# Side-chain swaps in a nanobody against an Acinetobacter winged helix-turn-helix protein

An aspartate on one of the target's helices, met by serine hydroxyls from the starting nanobody, was the most distinctive residue of this site. The target was a winged helix-turn-helix domain-containing protein from Acinetobacter. Every structure and binding outcome described here was computed, not measured.

Target sequence: MKERQANYAKAAVLNRGIDTLLAIKNTSVATTTEIQIQVMPDLSRRAVQRYLKTLADIGLVYIVGNGDREYRYYLSGKAKQLFGVNA

Starting nanobody (VHH, 121 residues): EVQLVESGGGVVQPGGSLRLSCAASGFTVSSSYLYWYRQAAGIERELIASISISGGTVYVKSVKGRFTISRDNSENTMYLQMNSLRAEDTGLYYCATYRRSRGSPYQDFHWGQGTLVTVSS

This is the structural model for those sequences.
């Protein structure tokens, strides 16, 4: 039924988040482009950037950037604890 | 040395099915990001599907619902099941992985040679 379909869609969203955090953990310079290629190669770079900002807004990642470089993404302390990485 | 070898391409009628294989060596498919791309004549390679380390799958709109990417870790092989094939699916199909080469701090794509799929009456 529609509730089951909604639950699978929610689970797919969670899986994307897990894959994104794993990509950030395992990439030495995790830029929007790197995350796009690894996790969401079907989406535009702008869409991926918005997604990553949402993850930052909910406290799973933080963003470092300036006007001269593509944003870099890092795991928050909370996300590091999930993967056994010291915060 | 990373190597990818595609097979399973051929000629098929519209509405038909094919299963492509991508045999990998020099790395483990279970710990890698894996991709299928295709290239029609005169067009740049386009992504069609990917599978992540966690098993999450991505499909572009033109193939979603018709194609299924999968992998068999015991065979170190990735697959693409293609159903309901259309003339516009004709092209050279490449498998790829995105990983760091030895001695480089950067990741890059590693490609197979491609396998030809022709969908015609």
């Amino acid at each position: 039924m529609k509730e089951r379909q909604a639950n699978y869609a929610k689970a797919a969203v969670l899986n994307r988040g897990i894959d994104t955090l794993l990509a950030i953990k395992n990439t030495s310079v995790a830029t929007t482009t790197e995350i796009q290629i690894q996790v969401m190669p079907d989406l535009s770079r702008r869409a991926v950037q918005r997604y990553l900002k949402t993850l930052a807004d909910i406290g799973l990642v933080y963003i470092v950037g300036n006007g001269d470089r593509e944003y870099r993404y890092y795991l928050s302390g909370k996300a590091k604890q999930l993967f056994g990485v010291n915060a | 040395e990373v190597q990818l070898v595609e097979s399973g391409g051929g000629v098929v009628q519209p509405g038909g099915s094919l299963r492509l294989s991508c045999a990998a060596s020099g790395f483990t498919v279970s710990s890698s990001y894996l991709y299928w791309y295709r290239q029609a004549a005169g067009i740049e390679r386009e992504l069609i599907a990917s599978i992540s380390i966690s098993g999450g799958t991505v499909y572009v709109k033109s193939v979603k619902g018709r194609f299924t990417i999968s992998r068999d870790n015991s065979e170190n092989t990735m697959y693409l099941q293609m159903n309901s094939l259309r003339a516009e699916d004709t092209g050279l199909y490449y498998c790829a992985t995105y990983r760091r080469s030895r001695g480089s701090p950067y990741q890059d794509f590693h490609w197979g040679q491609g396998t030809l799929v022709t969908v015609s009456s």

Numbering runs sequentially along each chain and follows no antibody scheme. In the starting model, the binder's S52 and S54 hydrogen-bonded to that aspartate, D19, while its Y98 and Q107 bonded to target E34. Binder Y33, Y35 and F109 gathered around target I37 and Q38, and binder L47 and V58 rested on the target loop carrying P41 and D42. Each variant was compared with its parent, the best design up to that point.

## 1. Y35T

The thing to know about Y35T is that it weakened the predicted interaction. This CDR1 tyrosine had hydrogen-bonded to the backbone of target I37, and with threonine the binder could not be placed reliably. Threonine also has a hydroxyl, but it probably fell short of that backbone.

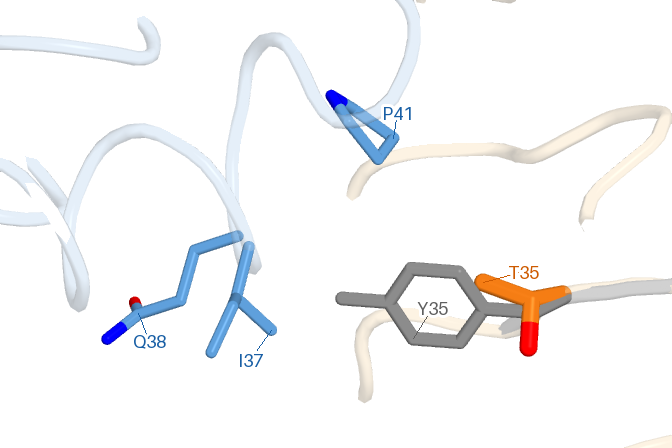
Y35T laid onto the parent's pose, with the old side chain gray, the new one orange, and target I37, Q38 and P41 blue. Throughout, dashed lines are the polar contacts of just the one model drawn; some don't hold up in repeat predictions, and the text doesn't count them.

## 2. Y33F

The Y33F variant was predicted to bind better and became the parent. In CDR1, tyrosine had leaned on target Q38, whereas phenylalanine lay against D19, A23 and V39. Removing the hydroxyl may have let the ring settle into this partly nonpolar patch. Binder I53 also picked up target L22, and Y35 gave up its bond to target I37 while gaining packing against Q38.

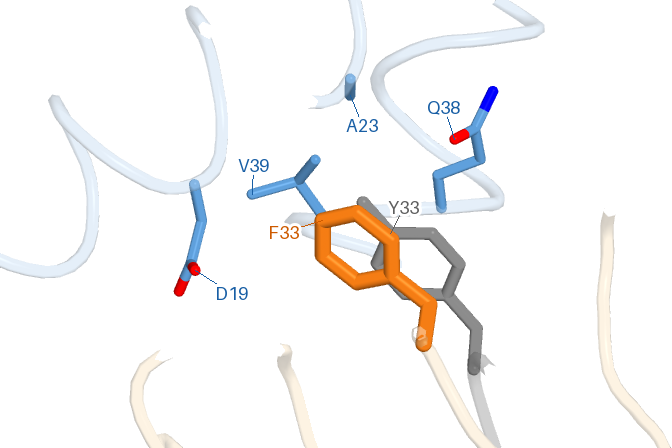
Y33F with target D19, A23, Q38 and V39.

## 3. Y35R

Y35R led to a large loss of predicted affinity. The parent's tyrosine had rested against target Q38 and bonded to its backbone, while arginine gave no dependable binding mode. With both threonine and arginine faring worse, the position seemed to suit a rigid ring with a polar tip.

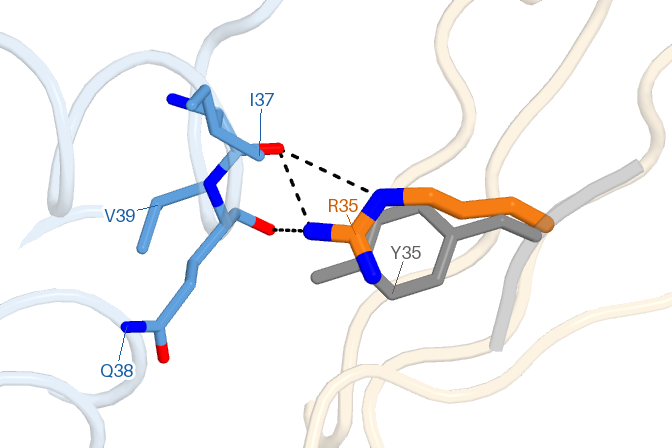
Y35R with target I37, Q38 and V39.

## 4. V58W

Modelled against the target, V58W showed a steep drop in affinity. The CDR2 valine had sat against target P41 and D42, and no convincing complex emerged with tryptophan. The indole was probably too bulky to fit beside that loop.

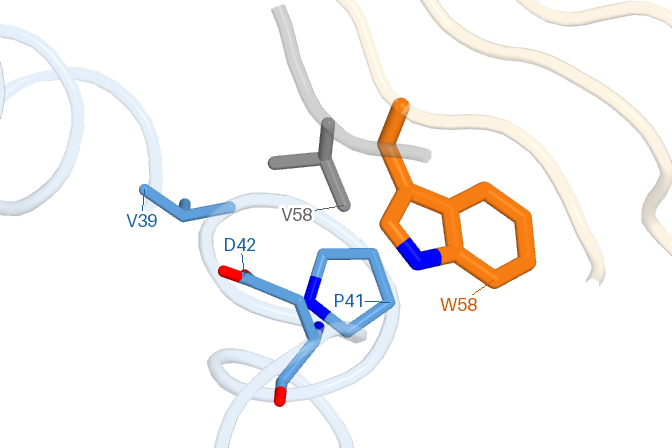
V58W with target V39, P41 and D42.

## 5. S54H

The S54H variant's predicted binding fell far below the parent's. In CDR2, S54 had touched target N15 and bonded to D19 through both backbone and hydroxyl. Histidine left the binder's position uncertain, plausibly because its ring could not reproduce that compact arrangement.

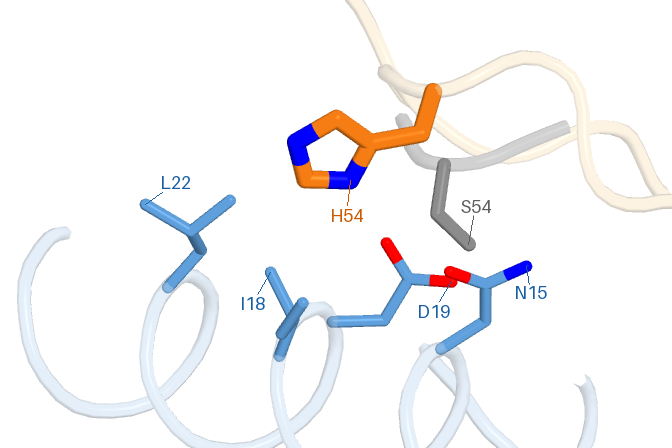
S54H with target N15, I18, D19 and L22.

## 6. D108S

The computed effect of D108S on binding was an improvement, so it joined Y33F in the parent. The CDR3 aspartate had made no lasting target contact, but serine hydrogen-bonded to target E34. Removing a negative charge near that glutamate likely eased repulsion too. The binder shifted, its S101 reaching target V29 and its Y35 regaining the bond to the I37 backbone.

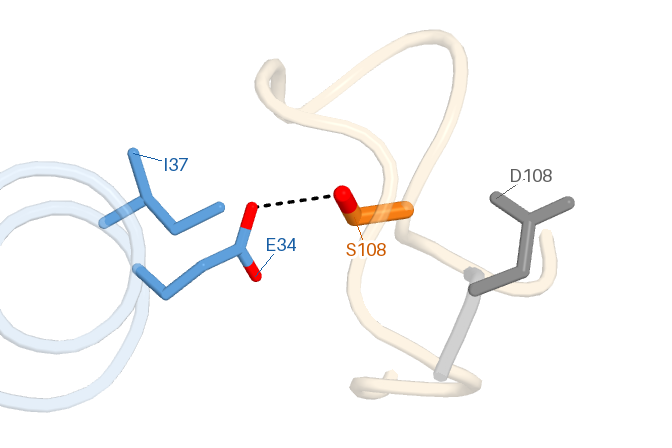
D108S with target E34 and I37.

## 7. F33Y

The point about F33Y is that it greatly weakened the modelled interaction. Phenylalanine had nestled among target D19, A23, Q38 and V39, and restoring tyrosine left no trustworthy pose. Burying a hydroxyl without a good partner is costly, which may have been the trouble here.

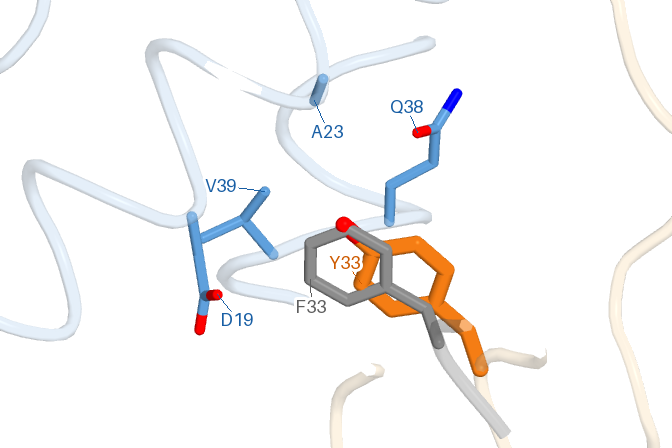
F33Y with target D19, A23, Q38 and V39.

## 8. Y98H

Y98H was a worse predicted binder than the parent. The CDR3 tyrosine had bonded to target E34 and touched Q38, while histidine lay against I37 and Q38 without that bond. The pose moved and binder S101 lost its contacts. New ones, including a bond from binder R100 to target S28, apparently did not compensate.

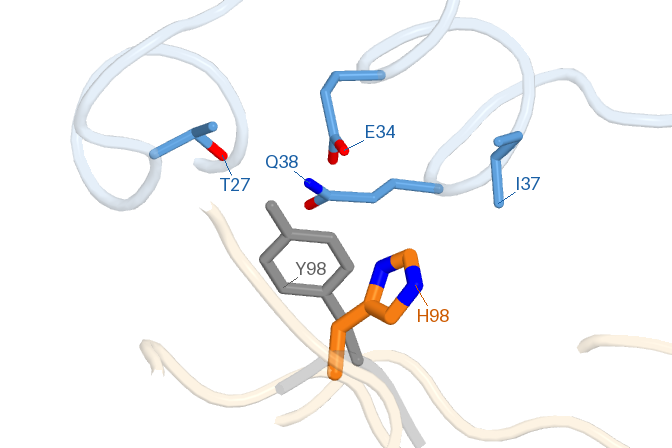
Y98H with target T27, E34, I37 and Q38.

## 9. S101G

S101G brought a loss of predicted affinity. This CDR3 serine had bonded to the backbone of target V29 and pressed against V29 and E34. Glycine kept none of this, and the backbone bond from binder G103 to E34 also disappeared. Added loop flexibility may have contributed.

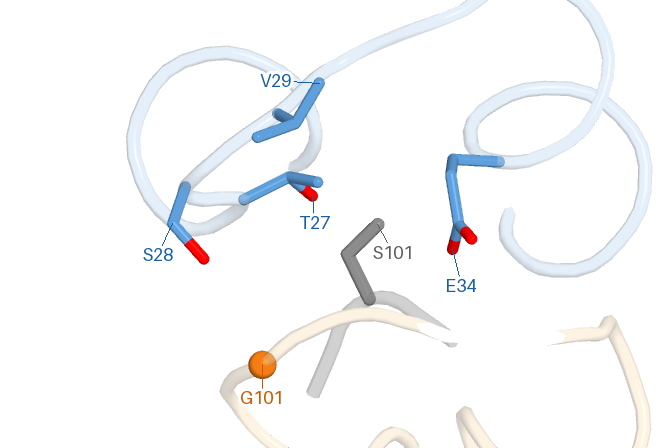
S101G with target T27, S28, V29 and E34.

## 10. S50F

Assessed against the target, S50F came out lower in predicted affinity. The CDR2 serine had only grazed target P41, whereas phenylalanine reached Q38, V39 and P41. Binder G103 lost its bond to target E34, but otherwise the contacts did not explain why broader packing fared worse.

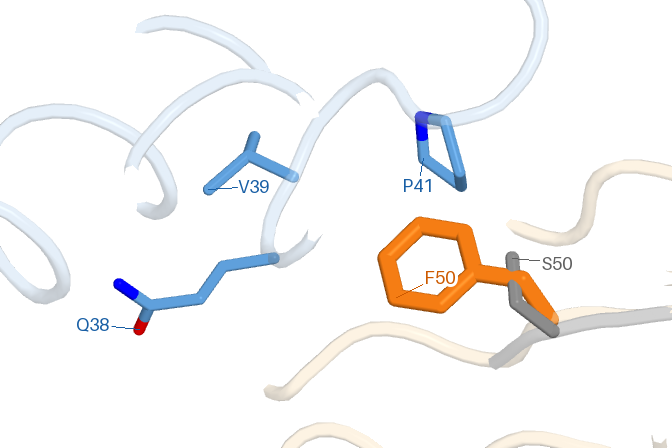
S50F with target Q38, V39 and P41.

## 11. F109Y

The F109Y variant's computed binding roughly matched the parent's, and the swap was not kept. The CDR3 ring stayed on target I37 and added a hydrogen bond to its backbone. Meanwhile binder S101 let go of target V29 and binder S108 lost its bond to E34, so gains and losses may have cancelled.

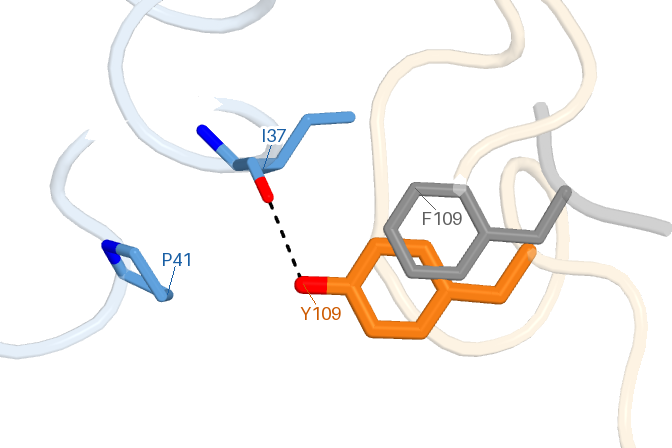
F109Y with target I37 and P41.

## 12. S54D

Judged against the parent, the effect of S54D was a severe reduction in predicted binding. The hydroxyl that had bonded to target D19 gave way to a carboxylate, and no reliable complex resulted. Aspartate normally cannot donate that bond, and it would be expected to repel D19.

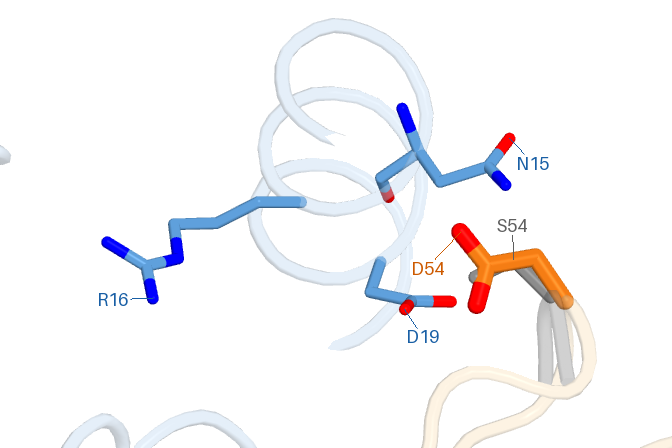
S54D laid onto the parent's pose, with target N15, R16 and D19.

## 13. P105Y

What mattered about P105Y was that it weakened the predicted interaction. Proline and tyrosine both touched target I37, but binder S101 lost target V29 and binder G103 lost its bond to E34. Proline restricts the backbone, so it may have held CDR3 in shape for those contacts.

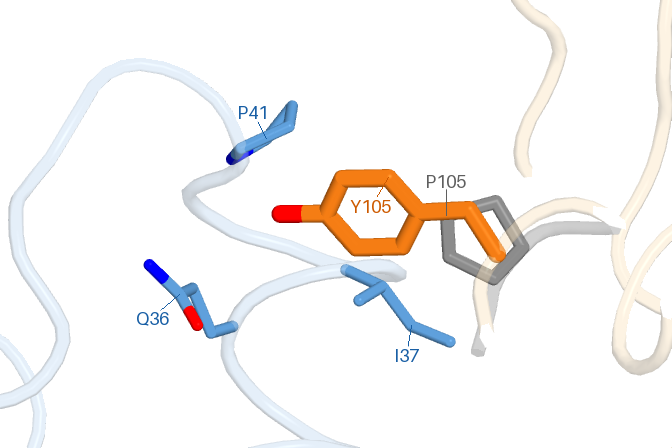
P105Y with target Q36, I37 and P41.

## 14. S108E

The S108E variant was modelled as a poorer binder than its parent. Serine's bond to target E34 vanished, glutamate found no stable partner, and binder S101 left target V29 as the pose shifted. Both acids tried here ranked below serine, consistent with repulsion from E34.

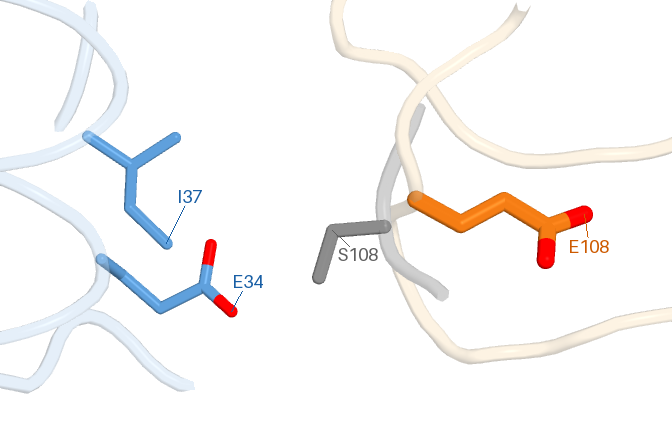
S108E with target E34 and I37.

## 15. Y98R

Y98R gave a gain in predicted affinity and was carried forward with Y33F and D108S. Where tyrosine had hydrogen-bonded to target E34, arginine formed a salt bridge and laid its long side chain along E34, I37 and Q38. Pairing the charges probably drove the gain. The pose also changed: binder S101 left the target, P105 and Y106 took over at target V29, and Q107 settled against target T27.

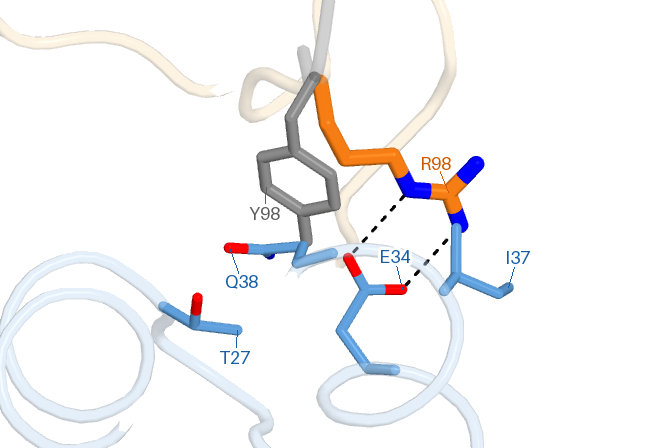
Y98R with target T27, E34, I37 and Q38.

## 16. S54A

Set against the target, S54A showed a large loss in computed affinity. Alanine removed the hydroxyl that had bonded to target D19, and the binder had no well-defined placement. Since alanine adds neither bulk nor charge, this pointed to the hydroxyl itself, which histidine and aspartate had also lacked.

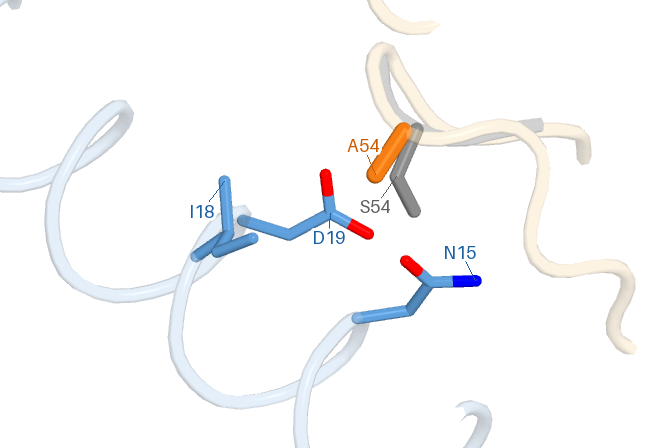
S54A with target N15, I18 and D19.

## 17. R98L

In predicted binding, R98L trailed the parent by a wide margin. Leucine touched only target Q38, giving up the E34 salt bridge and the packing on E34 and I37. Binder Q107 also stopped packing against target T27 and E34. A shorter, nonpolar side chain seemingly had little to offer the glutamate.

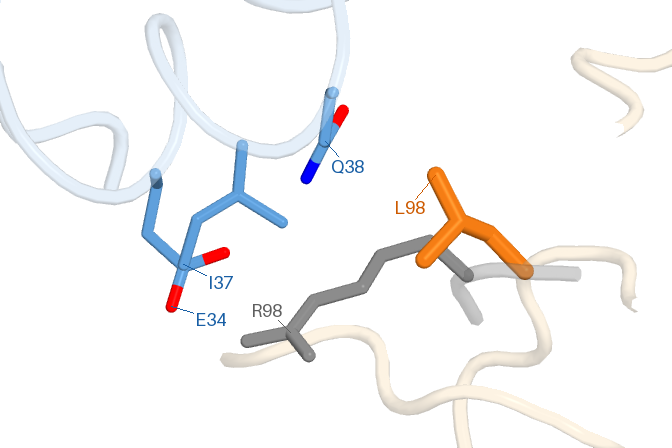
R98L with target E34, I37 and Q38.

## 18. R98F

The modelled effect of R98F on binding was a sharp reduction. Phenylalanine still covered target I37 and Q38 but lost E34, and binder Y106 and Q107 lost packing as well. Histidine, leucine and phenylalanine each dropped the polar link to E34 and each ranked below its parent, suggesting that packing alone was not enough.

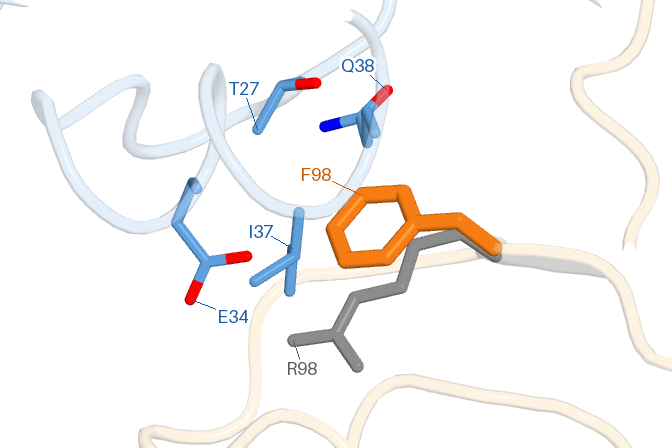
R98F with target T27, E34, I37 and Q38.

## 19. F33Y

The thing to note about F33Y, now tried alongside R98, is that it again weakened the predicted interaction drastically. Phenylalanine's fit against target D19, A23, Q38 and V39 gave way to an unresolved binding mode. The contacts did not explain why tyrosine had allowed a pose in the starting design but not in later parents.

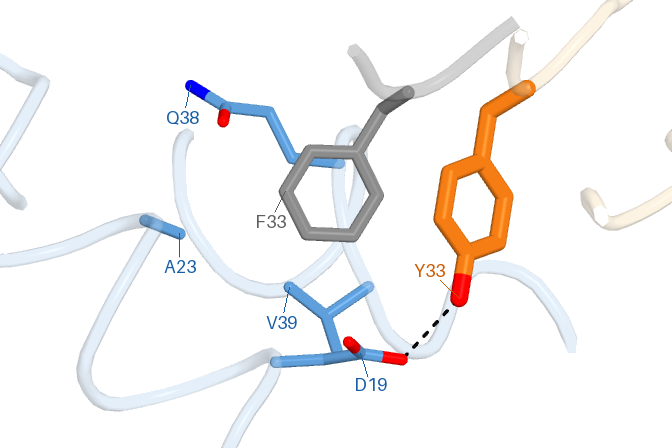
F33Y in the R98 background, with target D19, A23, Q38 and V39.

## What this target wants from a binder

The best design was Y33F+Y98R+D108S. It ranked far above the start in predicted binding, and its interface was modelled with moderate confidence.

Final sequence: EVQLVESGGGVVQPGGSLRLSCAASGFTVSSSFLYWYRQAAGIERELIASISISGGTVYVKSVKGRFTISRDNSENTMYLQMNSLRAEDTGLYYCATRRRSRGSPYQSFHWGQGTLVTVSS

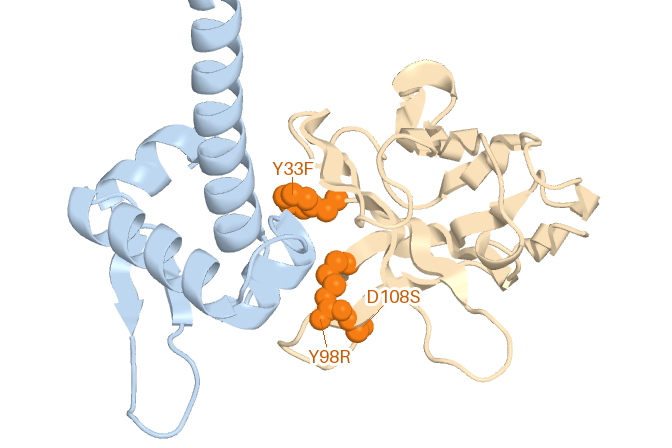
The final complex, with the target pale blue, the binder pale orange, and side chains that differ from the start as orange spheres.

The predictions favored a matched partner for each of the target's acids D19 and E34. For D19 that meant serine at binder position 54, alongside S52. For E34 it meant arginine at 98, with a neutral serine preferred to an acid at 108, although S108 made no steady contact in the final model.

For packing, the models preferred phenylalanine at binder 33 against target A23 and V39, tyrosine at 35 reaching the target backbone near Q38, and a compact valine at 58. Position 109 accepted phenylalanine or tyrosine against target I37. Binder S101 and P105 outranked their replacements, though both were tested before Y98R changed the CDR3 contacts.

The predictions disfavored adding a hydroxyl at 33 or removing it at 54, replacing the ring at 35, putting bulky aromatics at 50 or 58, placing negative charge at 54 or 108, and leaving target E34 without a polar partner at 98.